Swaps in a minibinder against Immunity protein 10

The target is Immunity protein 10 from Actinomycetes, or possibly one domain of it: MVVLEIREVGVEDESPLLMVGLAESTEGEGRDFVFQCDLRRNEYLPDSNWPEGDSYCVTNQAGMTNYGAVREVELRSDVLRVVFTAGAVRDLHLEDSEFEFRINSNEFDREEFRRCLRSIVTCGRPEYHPTLVEL

The starting binder: NEEYESFLDLVYDRLKKIAVKLLKEFLEKKIGIDEFTDEEIEEFLDHFNSFEIVRLLYILHKQQ

Folding the sequences together gives this model.
């Protein structure tokens, strides 16, 4: 299990685009993870050669990205636990699938964060949604 | 002197700069086009939102 201390949280709800970011540093250094979706993907999902691309994505600090990347997500107090899929571990070059993000930010709006992240991970094709969502 | 209004604005700018580099490399190495500057590519990418930039990054990483 990887444990990261998160000093910066970003939530941007400019519907239909949603974004939630977590970073170790307030200065843009260190690790960060950005969760994104386009809510229009909930309305129309054509047949596709790349169906996971119709889902939310997760992007790391190096710009590496994976779609439908979350197997489990849970928020308890200010600790976000995420279990990434095997595909996400590969594409994002993660050292483990299970991460614990310990949020230490005075400007953290927990309810806005919870709502936005839930909307992101449940966006798009249901087969790529997490098997556990406790937000 | 450029100032970012939020952490997520900083992330967008960083991702866009990575996309400029990768797109330029792709155009040169895979397509044979080397006539665009970093600034010209960035100006083109300024029309893309964060979700679109990330999708481009995903595609470009798979082409390496």
């Amino acid at each position: 299990m990887v444990v990261l201390e998160i000093r910066e949280v970003g939530v941007e709800d400019e519907s239909p685009l949603l974004m939630v970011g977590l970073a170790e540093s307030t200065e843009g250094e260190g690790r960060d993870f950005v969760f994104q979706c386009d809510l229009r993907r909930n309305e129309y999902l054509p047949d596709s050669n790349w169906p996971e691309g119709d889902s939310y994505c997760v992007t790391n600090q190096a710009g590496m990205t994976n779609y439908g990347a979350v197997r489990e997500v849970e928020l308890r107090s200010d600790v976000l636990r995420v279990v990434f899929t095997a595909g996400a571990v590969r594409d994002l070059h993660l050292e483990d699938s299970e991460f614990e993000f310990r949020i230490n930010s005075n400007e953290f709006d927990r309810e806005e964060f919870r709502r936005c992240l839930r909307s992101i991970v449940t966006c798009g094709r249901p087969e790529y949604h997490p098997t556990l969502v406790e937000l | 002197n450029e100032e970012y209004e939020s952490f997520l604005d900083l992330v967008y700018d960083r991702l866009k700069k990575i996309a400029v580099k990768l797109l330029k490399e792709f155009l040169e190495k895979k397509i044979g086009i080397d006539e665009f500057t970093d600034e010209e590519i960035e100006e083109f990418l300024d029309h893309f939102n964060s979700f679109e930039i990330v999708r481009l990054l995903y595609i470009l990483h798979k082409q390496q």

All structures and outcomes here are computed predictions, not measurements of affinity.

1. In the binder, Leu8 (helix 1) touches target Gly10, Val11, Glu12 and Met19, while in helix 3 Val54 meets target Thr59 and Tyr58 meets target Trp50, Thr65 and Tyr67. Would Leu8Met, Val54Ile and Tyr58His together change binding? Result: Yes, predicted binding is far weaker. Met8 trades target Val11 for Gly21, Ile54 shifts to target Thr65, and His58 keeps its partners. Binder Phe51 loses its backbone hydrogen bond to target Gln36, suggesting helix 3 sits differently, but no single swap can be blamed.

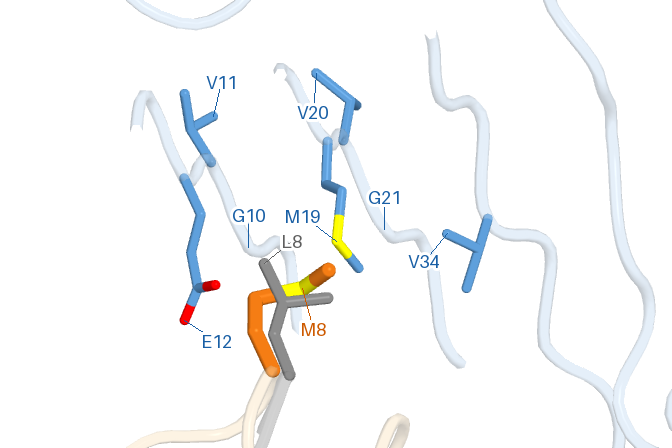
Leu8Met near target Gly10, Glu12 and Met19, with the old side chain gray, the new one orange and target residues blue. Here and below, any dashes link polar atoms that lie close in one sampled model; the text follows the consensus of the predictions, so the two can differ.

2. Binder Ser50, in helix 3, hydrogen-bonds to target Gln36. Is it true that Ser50Ile would impair recognition? Result: True, predicted recognition is impaired. Ile50 touches target Met19, but both Ser50 and Phe51 bonds to target Gln36 are gone. A bulkier, wholly nonpolar side chain may fit poorly beside that amide.

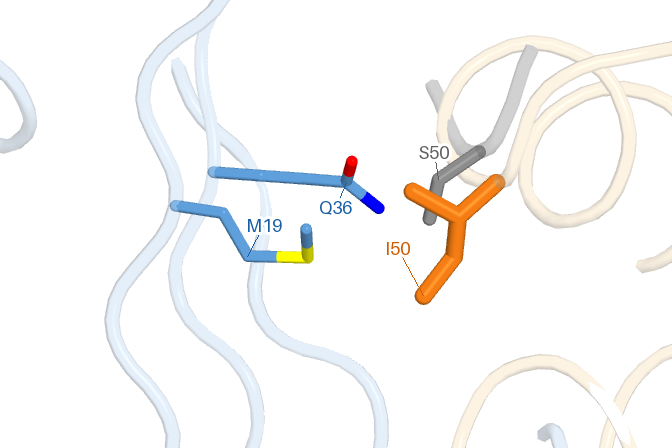
Ser50Ile near target Met19 and Gln36.

3. Binder Val11, in helix 1, rests against target Val34. What verdict would you give Val11Ile? Result: Neutral; predicted binding is flat. Ile11 only grazes target Asp32 and Val34, so the extra carbon apparently adds no useful packing.

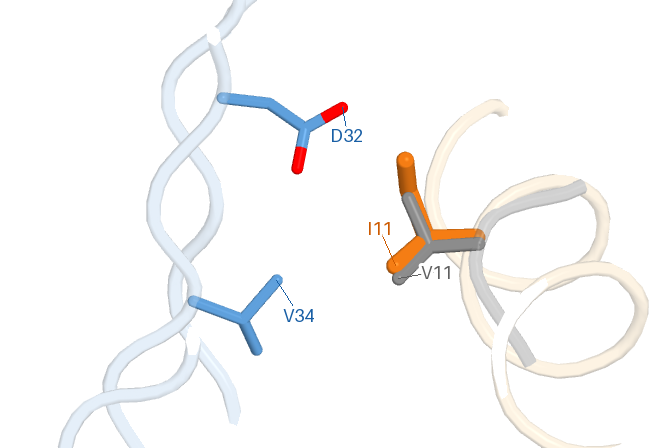
Val11Ile near target Asp32 and Val34.

4. Binder Ser50 bonds to target Gln36. Further along helix 3, Arg55 touches target Trp50 and bonds to the Gly53 backbone, close to the like-charged target Arg41, and Lys62 forms a salt bridge with target Asp91. Are Ser50Thr, Arg55Ile and Lys62Asn likely to strengthen binding? Result: No, they are predicted to be neutral. Thr50 meets target Met19, Ile55 keeps target Trp50, and Asn62 has no lasting partner. Relief from repulsion may offset the lost polar contacts.

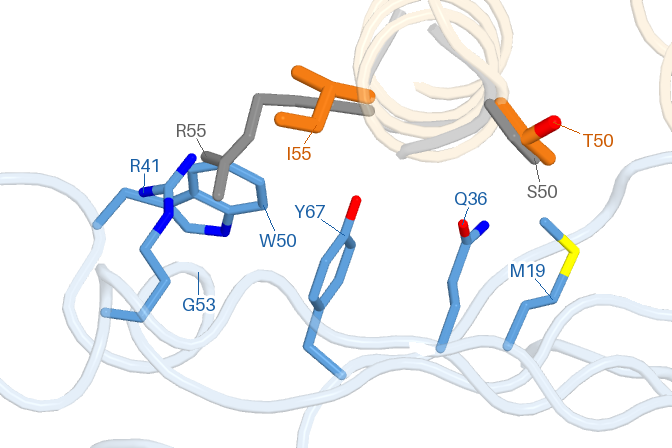
Arg55Ile and Ser50Thr near target Met19, Gln36, Arg41 and Trp50.

5. Binder Phe51, in helix 3, lies against target Gln36, Cys37, Asp38 and Cys57, with a backbone hydrogen bond to Gln36. Would Phe51Tyr change binding? Result: No, modelled binding is essentially the same. Tyr51 keeps the bond and touches target Cys37 and Asp38, but its hydroxyl finds no partner.

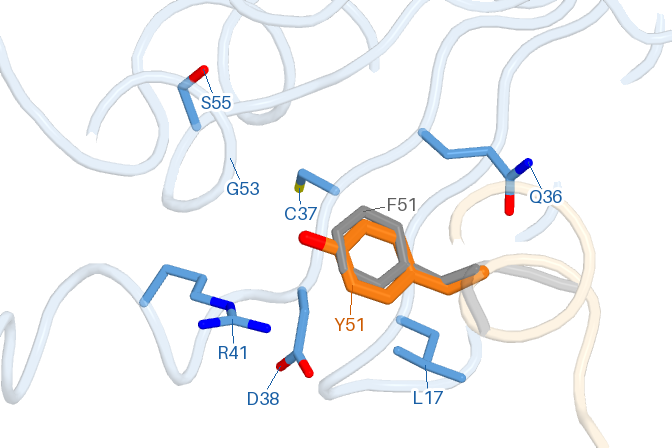
Phe51Tyr near target Gln36, Cys37 and Asp38.

6. Binder Phe7, in helix 1, covers target Glu8, Gly21, Leu22 and Ala23. Is it true that Phe7His would impair recognition? Result: Not true; predicted recognition stays steady. His7 retains only target Glu8 and Ala23, so a smaller, more polar ring seems sufficient.

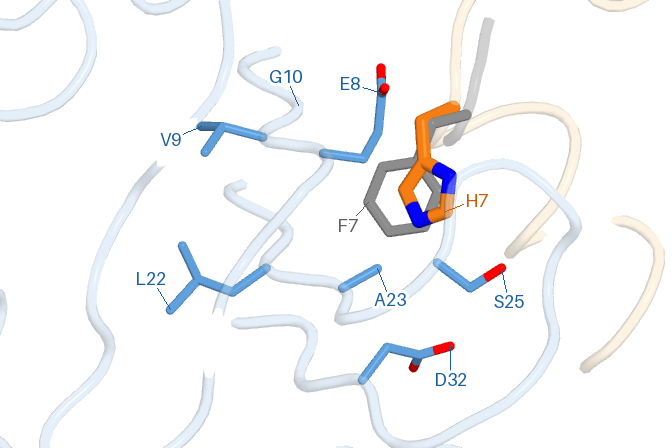
Phe7His near target Glu8, Leu22 and Ala23.

7. Binder Leu10 (helix 1) just brushes target Gly28, Phe51 lies along target Gln36 to Asp38 and Cys57, and His61 (helix 3) touches target Met64. What verdict would you give Leu10Arg, Phe51Leu and His61Gln? Result: Favourable; predicted binding goes up, and all three are carried forward in the best design so far. Arg10 forms a salt bridge with target Glu8, and Gln61 adds hydrogen bonds to the backbone of target Thr65 and Asp91. Leu51 still lies along the target strand, without the backbone bond. The new polar contacts may help, but the credit cannot be divided.

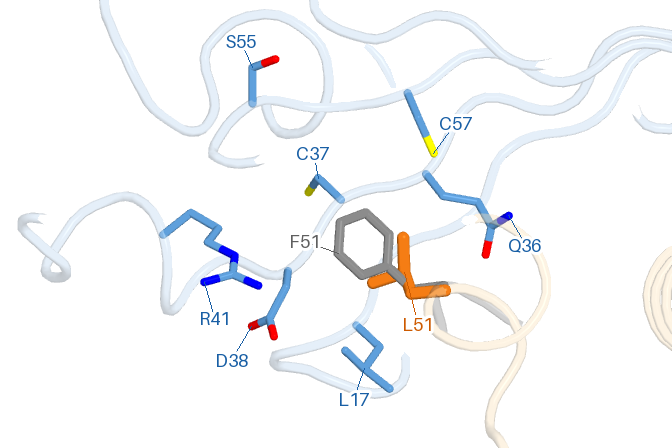
Phe51Leu near target Gln36, Cys37 and Asp38.

8. Binder Leu8 touches target Gly10 to Glu12 and Met19, Ile31 (helix 1) has no regular partner, and Gln61 bonds to the target backbone. Are Leu8Phe, Ile31Leu and Gln61His likely to strengthen binding? Result: No, the prediction is neutral against the best design so far. Phe8 also reaches target Val20 and Gly21, Leu31 stays unengaged, and His61 keeps only target Met64. Either the effects cancel or each matters little.

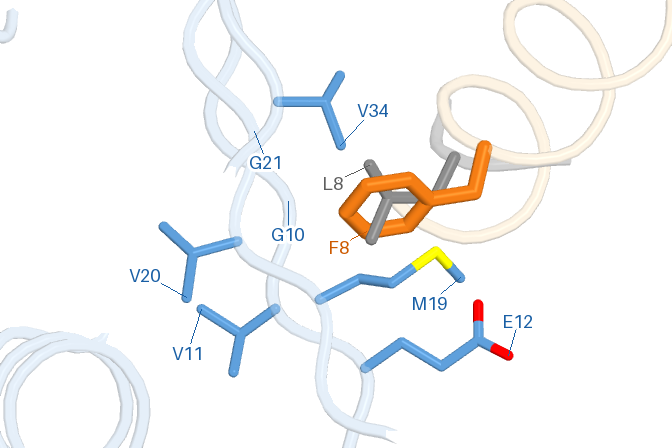
Leu8Phe near target Met19, Val20 and Gly21.

9. Binder Asp9 (helix 1) and Arg55 sit near like charges, target Glu12 and Arg41 respectively, while Tyr58 touches target Trp50, Thr65 and Tyr67. Would Asp9Asn, Arg55Met and Tyr58Gln change binding? Result: Yes, predicted binding is weaker. Both repulsions vanish, but Gln58 keeps only target Tyr67, and binder Gln61 and Lys62 lose their links to target Asp91. Removing a ring from between two target aromatics is a plausible cause, though it is not isolated.

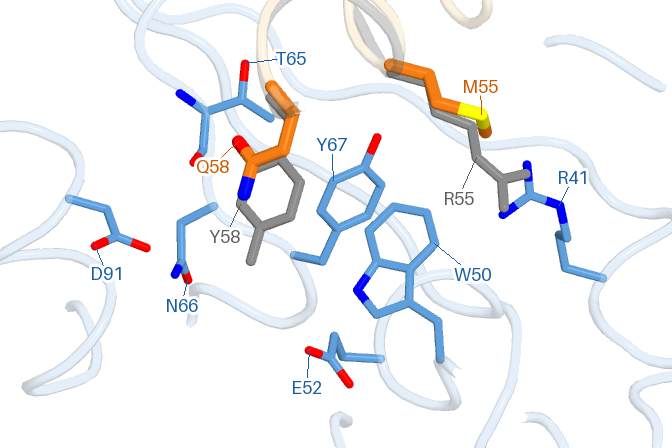
Tyr58Gln and Arg55Met near target Arg41, Trp50, Thr65 and Tyr67.

10. Binder Leu8 rests on target Gly10, Val11, Glu12 and Met19. Is it true that Leu8Phe alone would impair recognition? Result: Not true; modelled recognition holds steady. The ring again adds target Val20 and Gly21, so leucine probably covers enough of this surface already. By inference, the bonds Gln61 loses in design 8 also matter little.

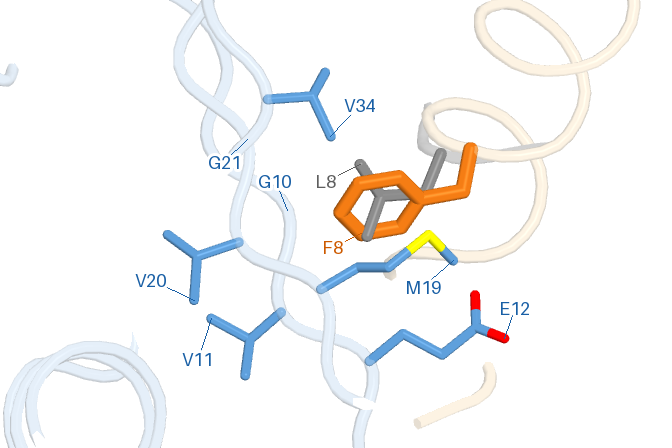
Leu8Phe near target Gly10, Met19, Val20 and Gly21.

11. Binder Leu57, in helix 3, lies against target Gly63. What verdict would you give Leu57Arg? Result: Unfavourable; predicted binding drops sharply. Arg57 gains a hydrogen bond to the backbone of target Gly63, but binder Leu15 and Val54 lose target Thr59, and binder Ile18 loses target Ala62. A long, charged side chain probably disrupts the nonpolar cluster that both helices form here.

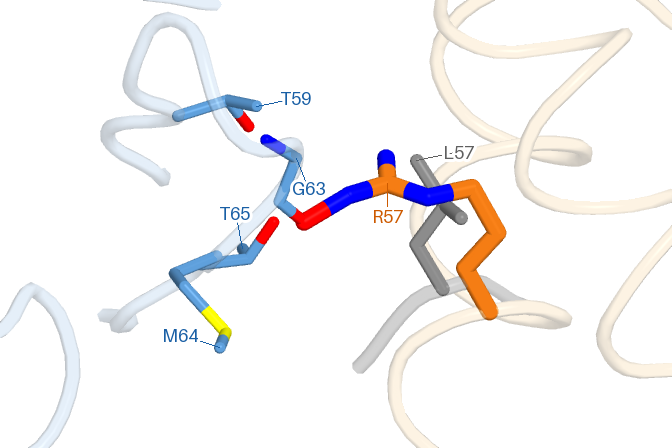
Leu57Arg near target Thr59, Gly63 and Met64.

12. Binder Phe7 covers target Glu8 to Gly10, Gly21 and Ala23, Leu51 lies along target Gln36 to Asp38, and Gln61 touches target Met64 and bonds to the target backbone. Are Phe7Trp, Leu51Phe and Gln61Thr likely to strengthen binding? Result: No, they are predicted to weaken it greatly. Trp7 covers a similar patch, Phe51 regains its bond to target Gln36, and Thr61 loses steady contact. Binder Arg10 and Val11 part from target Glu8 and Val34. The larger ring may displace helix 1, but the other swaps could contribute.

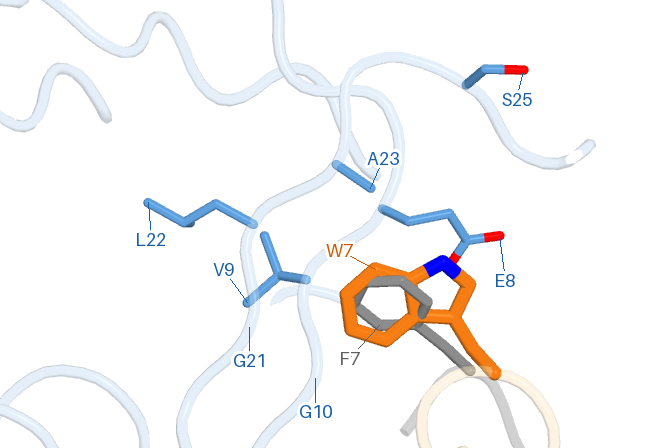
Phe7Trp near target Glu8, Gly10, Gly21 and Ala23.

13. Binder Phe36, in a loop, makes no lasting target contact, Val54 touches target Thr59 and Thr65, and Gln61 bonds to the backbone of target Thr65 and Asp91. Would Phe36Glu, Val54Ser and Gln61Arg change binding? Result: No, predicted binding is about the same. Glu36 stays unengaged, Ser54 hydrogen-bonds to target Gln36, Thr59 and Thr65, and Arg61 bonds to the backbone of target Ala62 instead. Gains and losses may cancel.

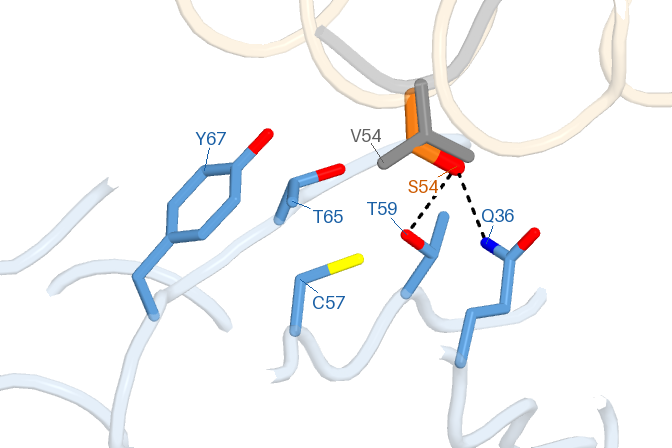
Val54Ser near target Gln36, Thr59 and Thr65.

14. Binder Val54 sits against target Thr59 and Thr65. Is it true that Val54Ser alone would impair recognition? Result: Not true; predicted recognition improves, and Ser54 joins the best design so far. It hydrogen-bonds to target Gln36 and Thr59, and binder Leu51 gains a backbone bond to that same Gln36. A small hydroxyl seems to suit these polar neighbours better than valine does. The other swaps in design 13 presumably mask this gain.

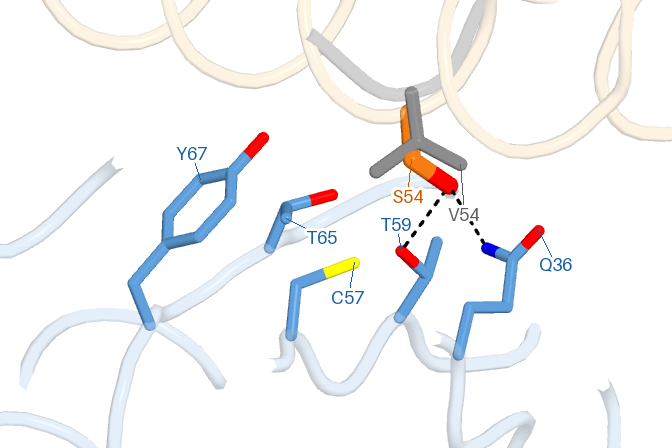
Val54Ser near target Gln36 and Thr59.

15. Binder Arg55 touches target Trp50, close to the positive target Arg41. What verdict would you give Arg55Gln? Result: Neutral; predicted binding is level with the best design so far. Gln55 keeps target Trp50 and removes the repulsion, which evidently costs little.

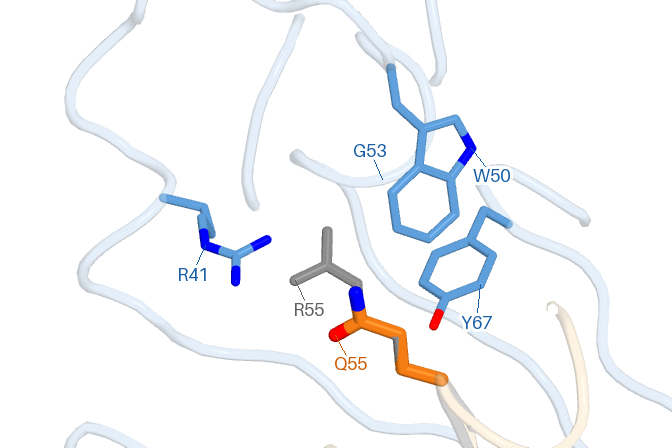
Arg55Gln near target Arg41 and Trp50.

16. Binder Ser50 now touches target Met19 as well as bonding to target Gln36. Is Ser50Ile likely to strengthen binding in this setting? Result: No, it is predicted to weaken it. Ile50 keeps target Met19 but loses the bond. Threonine also loses that bond in the neutral design 4, so isoleucine's bulk or lack of polarity probably contributes.

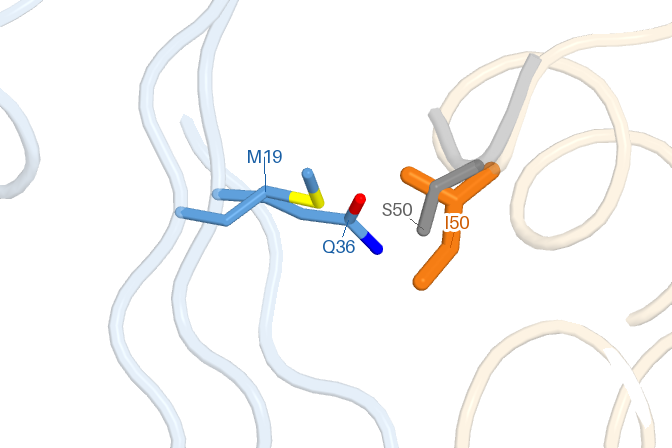
Ser50Ile near target Met19 and Gln36.

17. Binder Arg14 (helix 1) touches target Gly28 and forms a salt bridge with target Asp32, Tyr58 meets target Trp50, Thr65 and Tyr67, and Gln61 bonds to the target backbone. Would Arg14Gln, Tyr58Phe and Gln61Tyr change binding? Result: No, modelled binding is much the same. Binder Gln14 and Tyr61 bond to the backbone of target Gln61 and Ala62 respectively. Phe58 keeps the same partners, suggesting that the ring matters more than the hydroxyl.

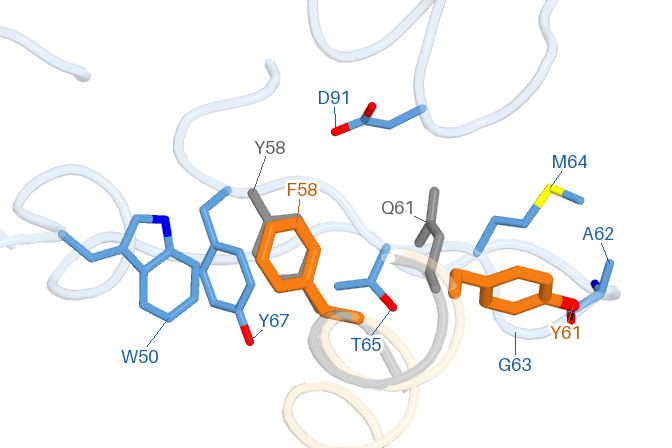
Tyr58Phe and Gln61Tyr near target Trp50, Ala62, Met64 and Tyr67.

The best design overall is design 14, which carries Leu10Arg, Phe51Leu, Val54Ser and His61Gln and is predicted to bind better than the start: NEEYESFLDRVYDRLKKIAVKLLKEFLEKKIGIDEFTDEEIEEFLDHFNSLEISRLLYILQKQQ

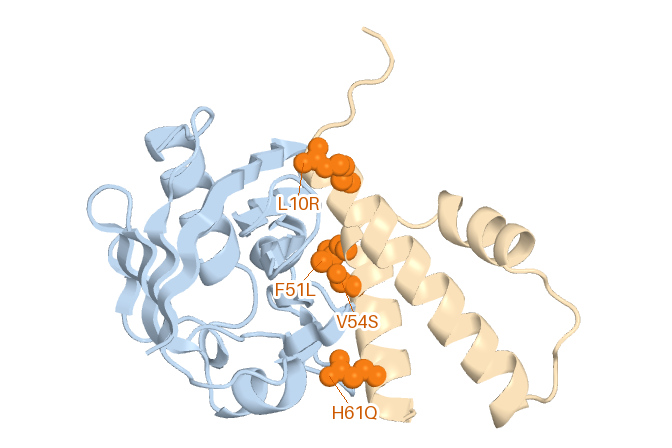
The final complex, with the target pale blue, the binder pale orange and side chains that differ from the start as orange spheres.

The predictions favor a binder whose helix 3 offers small polar side chains to target Gln36: serine at binder position 50, and serine at 54, which also reaches target Thr59. They favor leucine at 57 against target Gly63 and, less certainly, tyrosine or phenylalanine at 58 against target Trp50 and Tyr67. On helix 1, phenylalanine or histidine at 7 and leucine or phenylalanine at 8 cover the target strands. Arg10 opposite target Glu8, Leu51 and Gln61 are favored as a group, while position 55 tolerates losing its charge.

The predictions argue against isoleucine at 50 and arginine at 57. Tryptophan at 7, isoleucine at 54, histidine or glutamine at 58 and threonine at 61 are suspect, but appear only alongside other swaps.